Student: The target is a DUF2513 domain-containing protein from Pigmentiphaga litoralis: MQRDSHTVVLLLRLLREAETSYVGTTALSEGLADIAGDDDVPEGWTQHHLEIMSDIGLVKPKHPGPVTSSTEWRLAWEGYNAVEDSGDDDEDDDTLDD
The starting minibinder is: SEEEERLIERAEEALLERMEEDENMRKYREYAGEGEFEFLMKLIAKTFARASLGLSEEEREERLEEIVEIFARFAERSVAFMEEREREEEEEEQ

Here is the predicted structure of the unmutated complex.
Amino acid sequence: MQRDSHTVVLLLRLLREAETSYVGTTALSEGLADIAGDDDVPEGWTQHHLEIMSDIGLVKPKHPGPVTSSTEWRLAWEGYNAVEDSGDDDEDDDTLDD
Amino acid sequence: SEEEERLIERAEEALLERMEEDENMRKYREYAGEGEFEFLMKLIAKTFARASLGLSEEEREERLEEIVEIFARFAERSVAFMEEREREEEEEEQ
């Protein structure tokens, strides 16, 4: 996970691109594993990151209460700002020469 | 804005000062890598700055202390995750 690990960025993008407003912790973990090409995300790793993201105001749980592996999350206002800040790179510029 | 940029720099300075005294933050930086550490630090600093624009200096100082502690606790827990994985790898190599 040391290469160019961007767990927070990946979680923000997974939440932004989801078809639903709320996304469960397990689904987010599966999304991270798919992106990393590893079918093992450590237990609690995704929740650990969602908790700091919530503490600083990027995400909110769907319901107040104890955070569990079934907790669902949405982007808060600052989460949308963070996604916008992280997505400024141009990804299509080198496919033109055919 | 210029005030927002000053608040960002203020928060980054406080986090870096805490790292000089906090072994877990230094370990987190080493395990996660420079890029991830800097990204998260900047993200926390930007969030602090935006939330603090309307606050008094006393309120800003209290919030800054909170943000520093939030990151310090996150670093401590992250290191615990990473040290557990490292221990498991050592056992498998034997």
Where do they meet?

Tutor: The binder's third and fourth helices cover a mostly helical target surface, where nonpolar V8, V9, W45, I52, I56 and L58 lie among H6, H48 and acidic E51, D55, E78 and D85. All structures and outcomes here are computed predictions, not measurements.

Student: What would you anticipate from R77L in the binder's fourth helix?

Tutor: A decline in predicted binding. Leucine still touches the target's H48 but loses arginine's salt bridge to E51, which probably outweighs a new contact between binder T47 and target I56.

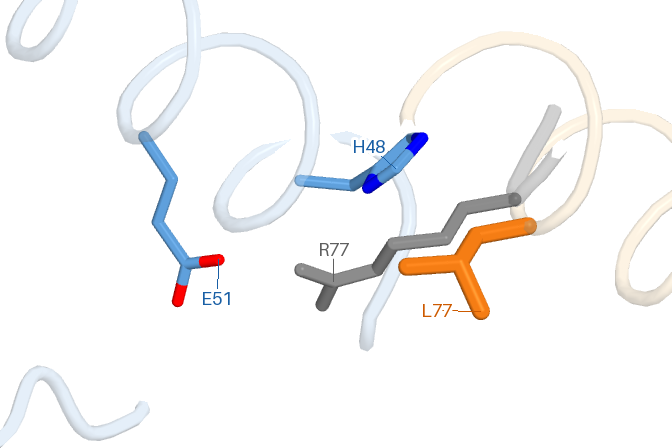
R77L beside target H48 and E51, with the old side chain gray, the new one orange and target residues blue. These views use one predicted model apiece and draw its polar contacts as dashes; the text goes by what most predictions agree on, which may be fewer bonds.

Student: What's the predicted effect of E13R+F39Y+E93A?

Tutor: Positive, and this variant becomes the parent. Tyrosine keeps phenylalanine's contacts with target V8 and V9, while positions 13 and 93 make no lasting contact. Shedding negative charge may suit this acidic target, but no mutation can be credited individually.

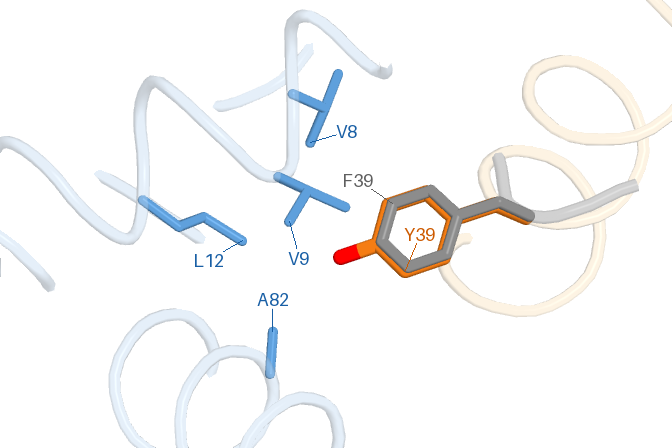
F39Y with target V8, V9, L12 and A82.

Student: What does S78D do to affinity?

Tutor: It sharply reduces predicted affinity. Aspartate keeps serine's hydrogen bond to target H48 but presses against nonpolar I52, plausibly a poor neighbor for a charge. The binder shifts, and its R50 loses a salt bridge to target E78.

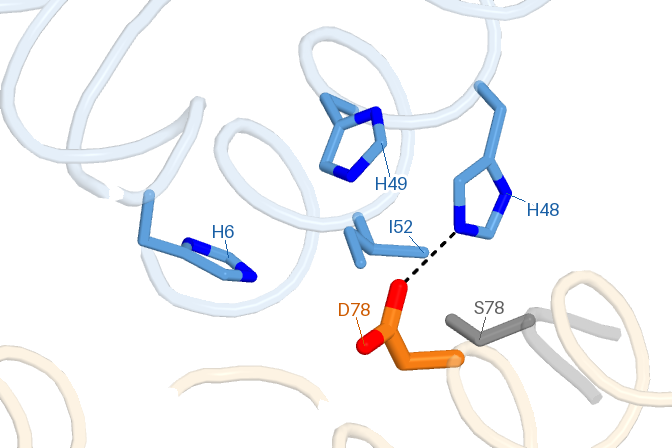
S78D with target H6, H48, H49 and I52.

Student: Is the interaction likely to be reinforced by T47V?

Tutor: No, it is predicted to stay about the same. Threonine, in the third helix, only grazes target I56, L58 and E78. Similarly sized valine settles against E78, apparently adding little, so the parent keeps threonine.

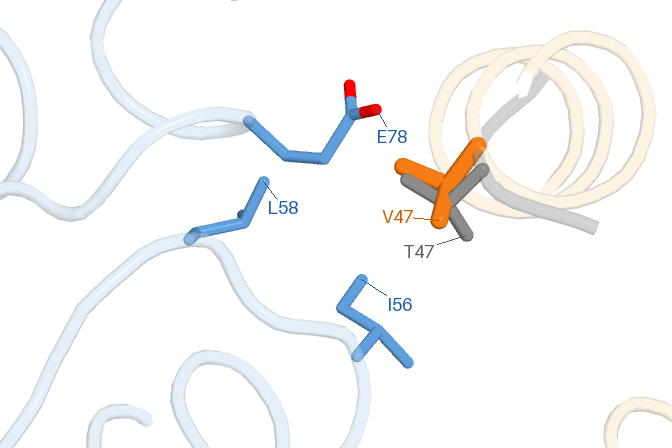
T47V with target I56, L58 and E78.

Student: With E36W, does the binder become less sticky?

Tutor: No, about equally sticky in the prediction. Tryptophan trades glutamate's hydrogen bond to target H6 for broader contact with S5, H6, V8 and V9, while binder Y39 loses V8. Gains and losses may cancel.

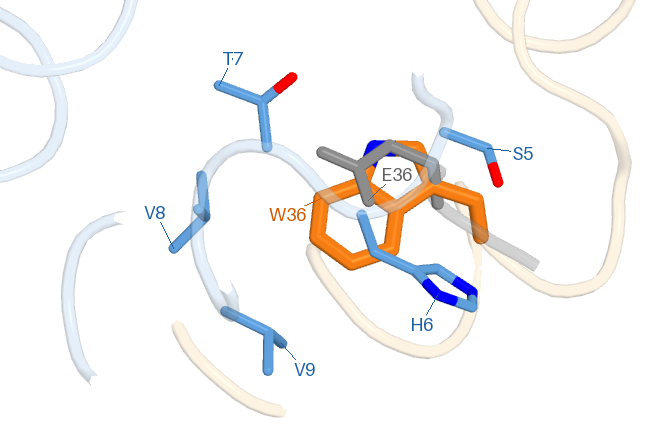
E36W with target S5, H6, T7, V8 and V9.

Student: Would E36I leave binding unaffected?

Tutor: Yes, predicted binding is essentially unaffected. Isoleucine rests against target S5 and H6 without the hydrogen bond, again suggesting that bond is replaceable. E36 stays.

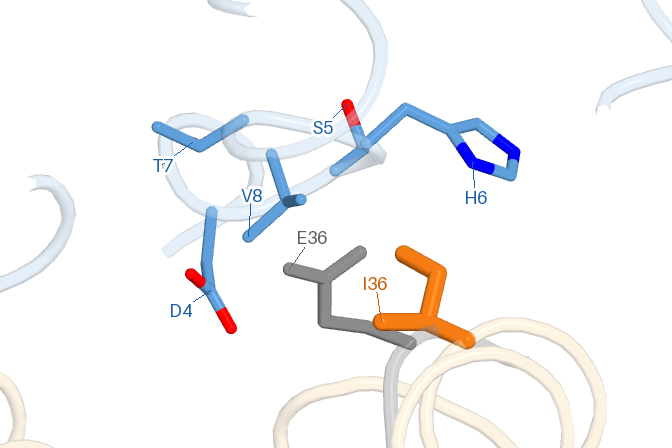
E36I with target D4, S5, H6, T7 and V8.

Student: What outcome would you expect from Y39I?

Tutor: Essentially no predicted change. Tyrosine contacts target V8 and V9, and isoleucine contacts H6 and V9, so a ring seems optional here. The parent keeps Y39.

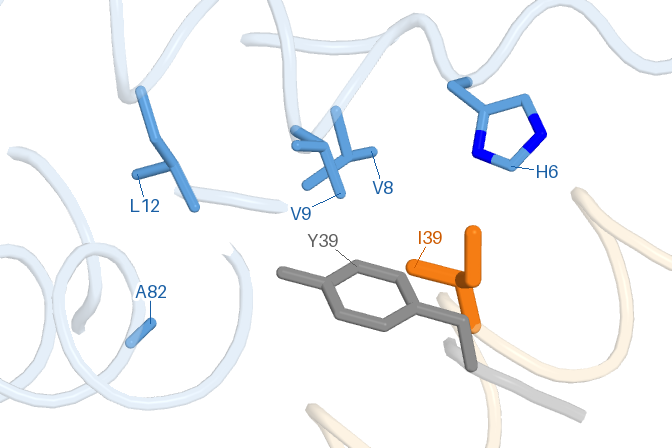
Y39I with target H6, V8, V9, L12 and A82.

Student: And the effect of F74I?

Tutor: Negative for predicted binding. Phenylalanine spans target H48, H49 and I52, whereas isoleucine reaches only I52. Binder I70 also loses its hold on I52 and D55. The broad ring probably fills this space better.

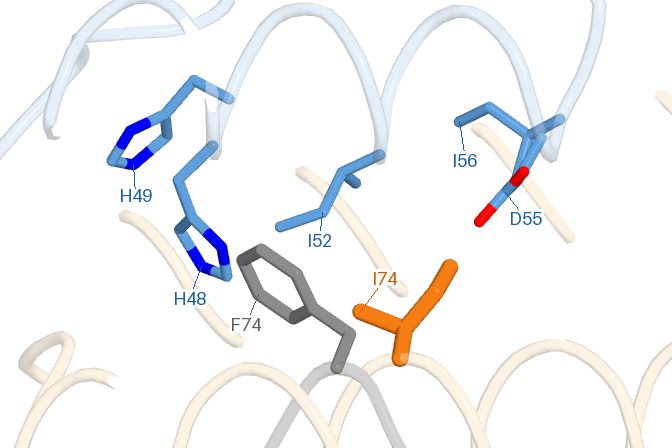
F74I with target H48, H49, I52, D55 and I56.

Student: What does A32Y+I44V+R77L do to affinity?

Tutor: Predicted affinity falls steeply, and no reliable binding arrangement emerges. In the parent, A32 skims target D4, I44 meets I56, and R77 pairs with E51. R77L was unfavorable alone, but the other mutations may contribute.

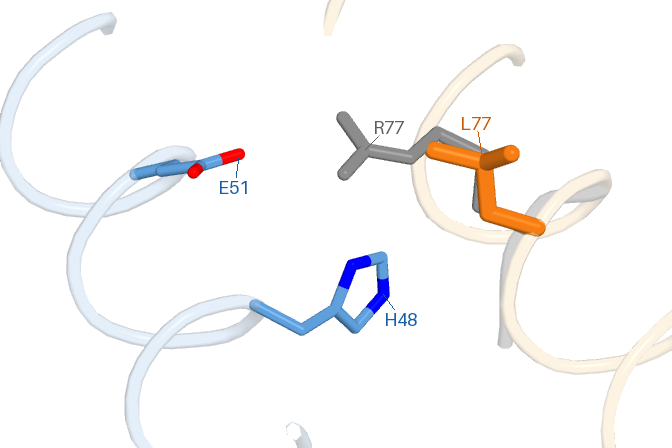
R77L, one of this variant's mutations, with target H48 and E51.

Student: Is F81Q likely to strengthen the interaction?

Tutor: No, it is predicted to undermine it severely. Phenylalanine lies against target G44 and W45, while polar glutamine only brushes that area. Glycine, lacking a side chain, probably leaves room that a flat ring covers well.

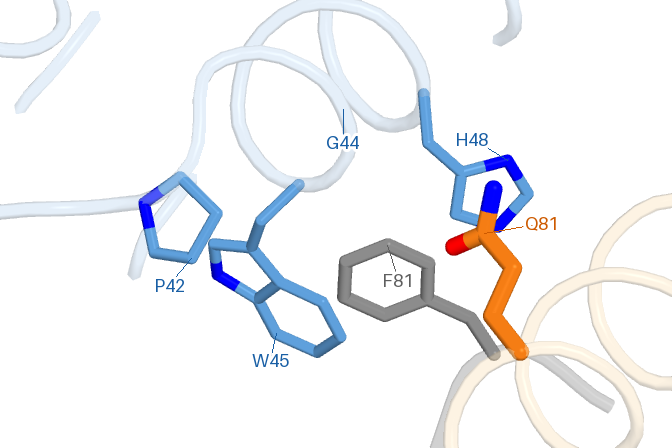
F81Q with target P42, G44, W45 and H48.

Student: Does I70L make the binder less sticky?

Tutor: No, it is predicted to be stickier, and L70 joins the parent. Both side chains touch target I52 and D55, but new hydrogen bonds appear elsewhere: binder G35's backbone to target D4, and binder E36 and T47 to the backbone of V8 and I56, respectively. Leucine's different branching may seat the binder better.

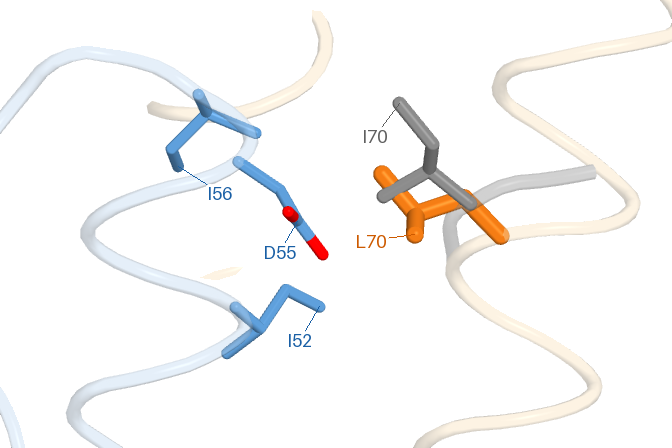
I70L with target I52, D55 and I56.

Student: Is it true that Y31R+L70E+R85F leaves binding unaffected?

Tutor: No, predicted binding drops greatly. Position 31 loses its faint contact with target Q2 and R3, while F85 keeps arginine's contact with P42 and adds D40. Glutamate at 70 gives up I52 and puts negative charge near target D55. That repulsion is a likely culprit, though it isn't tested alone.

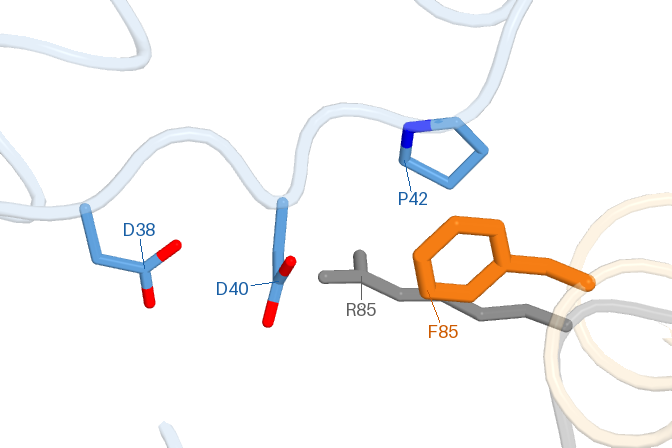
R85F with target D38, D40 and P42.

Student: What would you anticipate from L40V+L43D+F81D?

Tutor: A large predicted decline, with no dependable placement on the target. The parent's L40 grazes target V8 and I56, L43 meets L58, and F81 covers G44, W45 and H48. Putting charges into those last two nonpolar positions is probably costly, though the effects can't be separated.

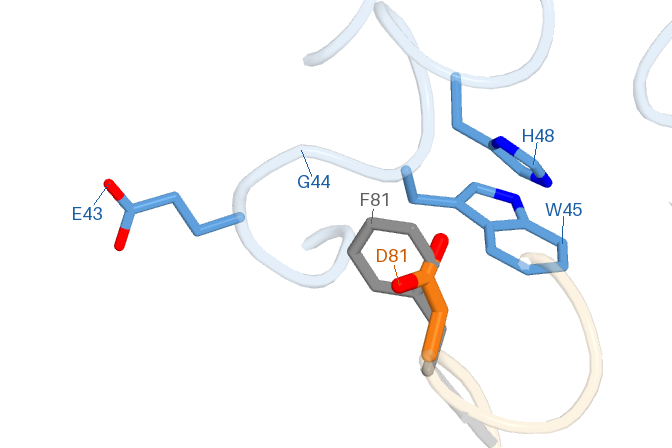
F81D with target E43, G44, W45 and H48, the variant overlaid on the parent's pose.

Student: What's the effect of S78D now that the parent carries L70?

Tutor: Negative again in the prediction, though less drastically. Aspartate still bonds to target H48 and meets I52. The binder shifts, losing the hydrogen bonds from its G35 and T47. Small, neutral serine seems to fit better.

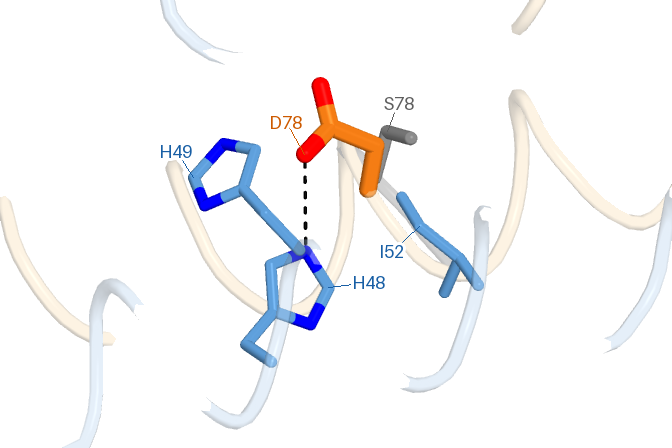
S78D with target H48, H49 and I52, the old binder overlaid on the new pose.

Student: What does K27R+E36L+I44T do to affinity?

Tutor: It greatly reduces predicted affinity, leaving the bound arrangement uncertain. In the parent, K27 has no stable contact, E36 bonds to the target's T7 and V8 backbone, and I44 meets I56. Position 36 tolerated nonpolar residues earlier, so suspicion falls on smaller, polar T44, but E36's bonds may matter more in this parent.

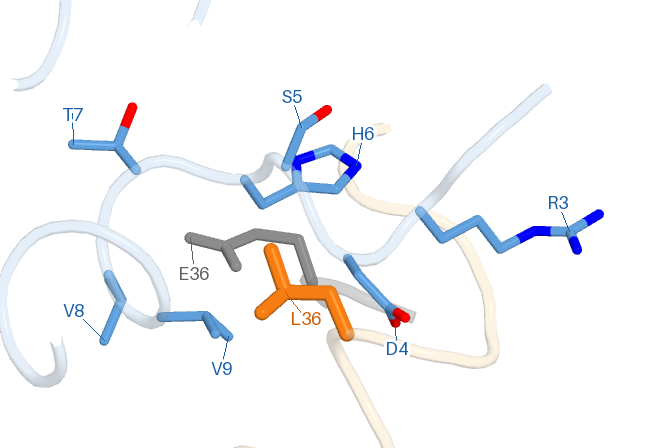
E36L with target residues R3 through V9.

Student: Is the interaction likely to be reinforced by M82Y?

Tutor: Yes, the prediction has it reinforced, so Y82 is kept. Like methionine, tyrosine lies against target W45, and its ring may suit tryptophan better. Binder T47 gains contact with target E78, but the hydrogen bonds that arrived with L70 disappear, so contacts only partly explain the gain.

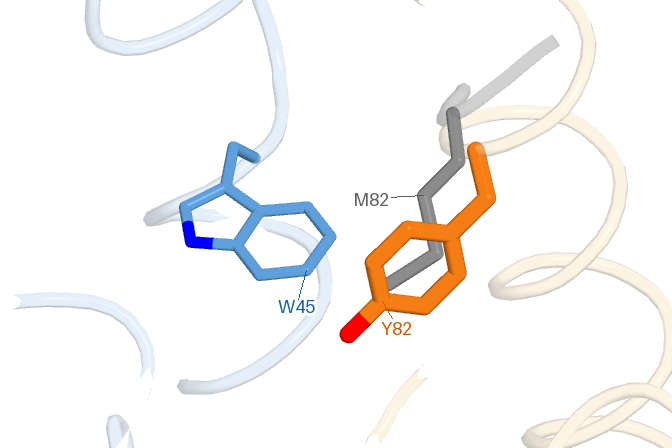
M82Y with target W45.

Student: Which design is best overall?

Tutor: The one carrying E13R+F39Y+I70L+M82Y+E93A, predicted to bind far better than the start, with a confidently modelled interface: SEEEERLIERAERALLERMEEDENMRKYREYAGEGEFEYLMKLIAKTFARASLGLSEEEREERLEEIVELFARFAERSVAFYEEREREEEEEAQ

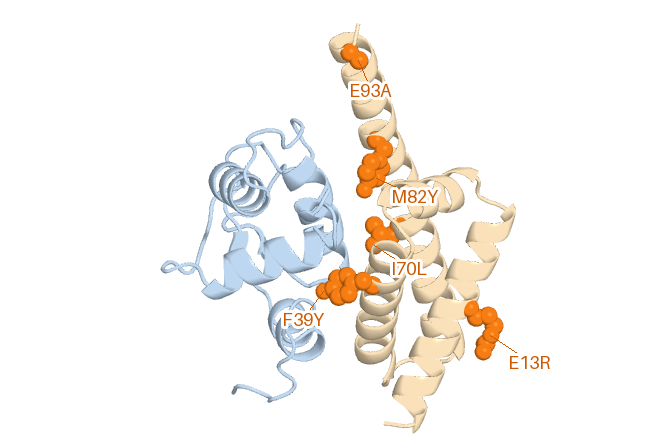
The final complex, with the target pale blue, the binder pale orange and side chains that differ from the start as orange spheres.

Student: So what does this target want from a binder?

Tutor: The predictions favor aromatic residues along the binder's fourth helix: F74 against target H48, H49 and I52, F81 over G44 and W45, and Y82 beside W45. They also favor leucine at 70 against target I52, arginine at 77 pairing with E51, and small, neutral serine at 78 bonding to H48.

In the binder's third helix, L43 and I44 cover target L58 and I56, while K46 and R50 pair with D85 and E78, though none is tested alone. Positions 36, 39 and 47 tolerate some variation.

The predictions argue against shrinking the ring at 74, replacing F81 with a polar residue, removing the charge at 77, or placing an acid at 78 and, less certainly, at 43 or 70.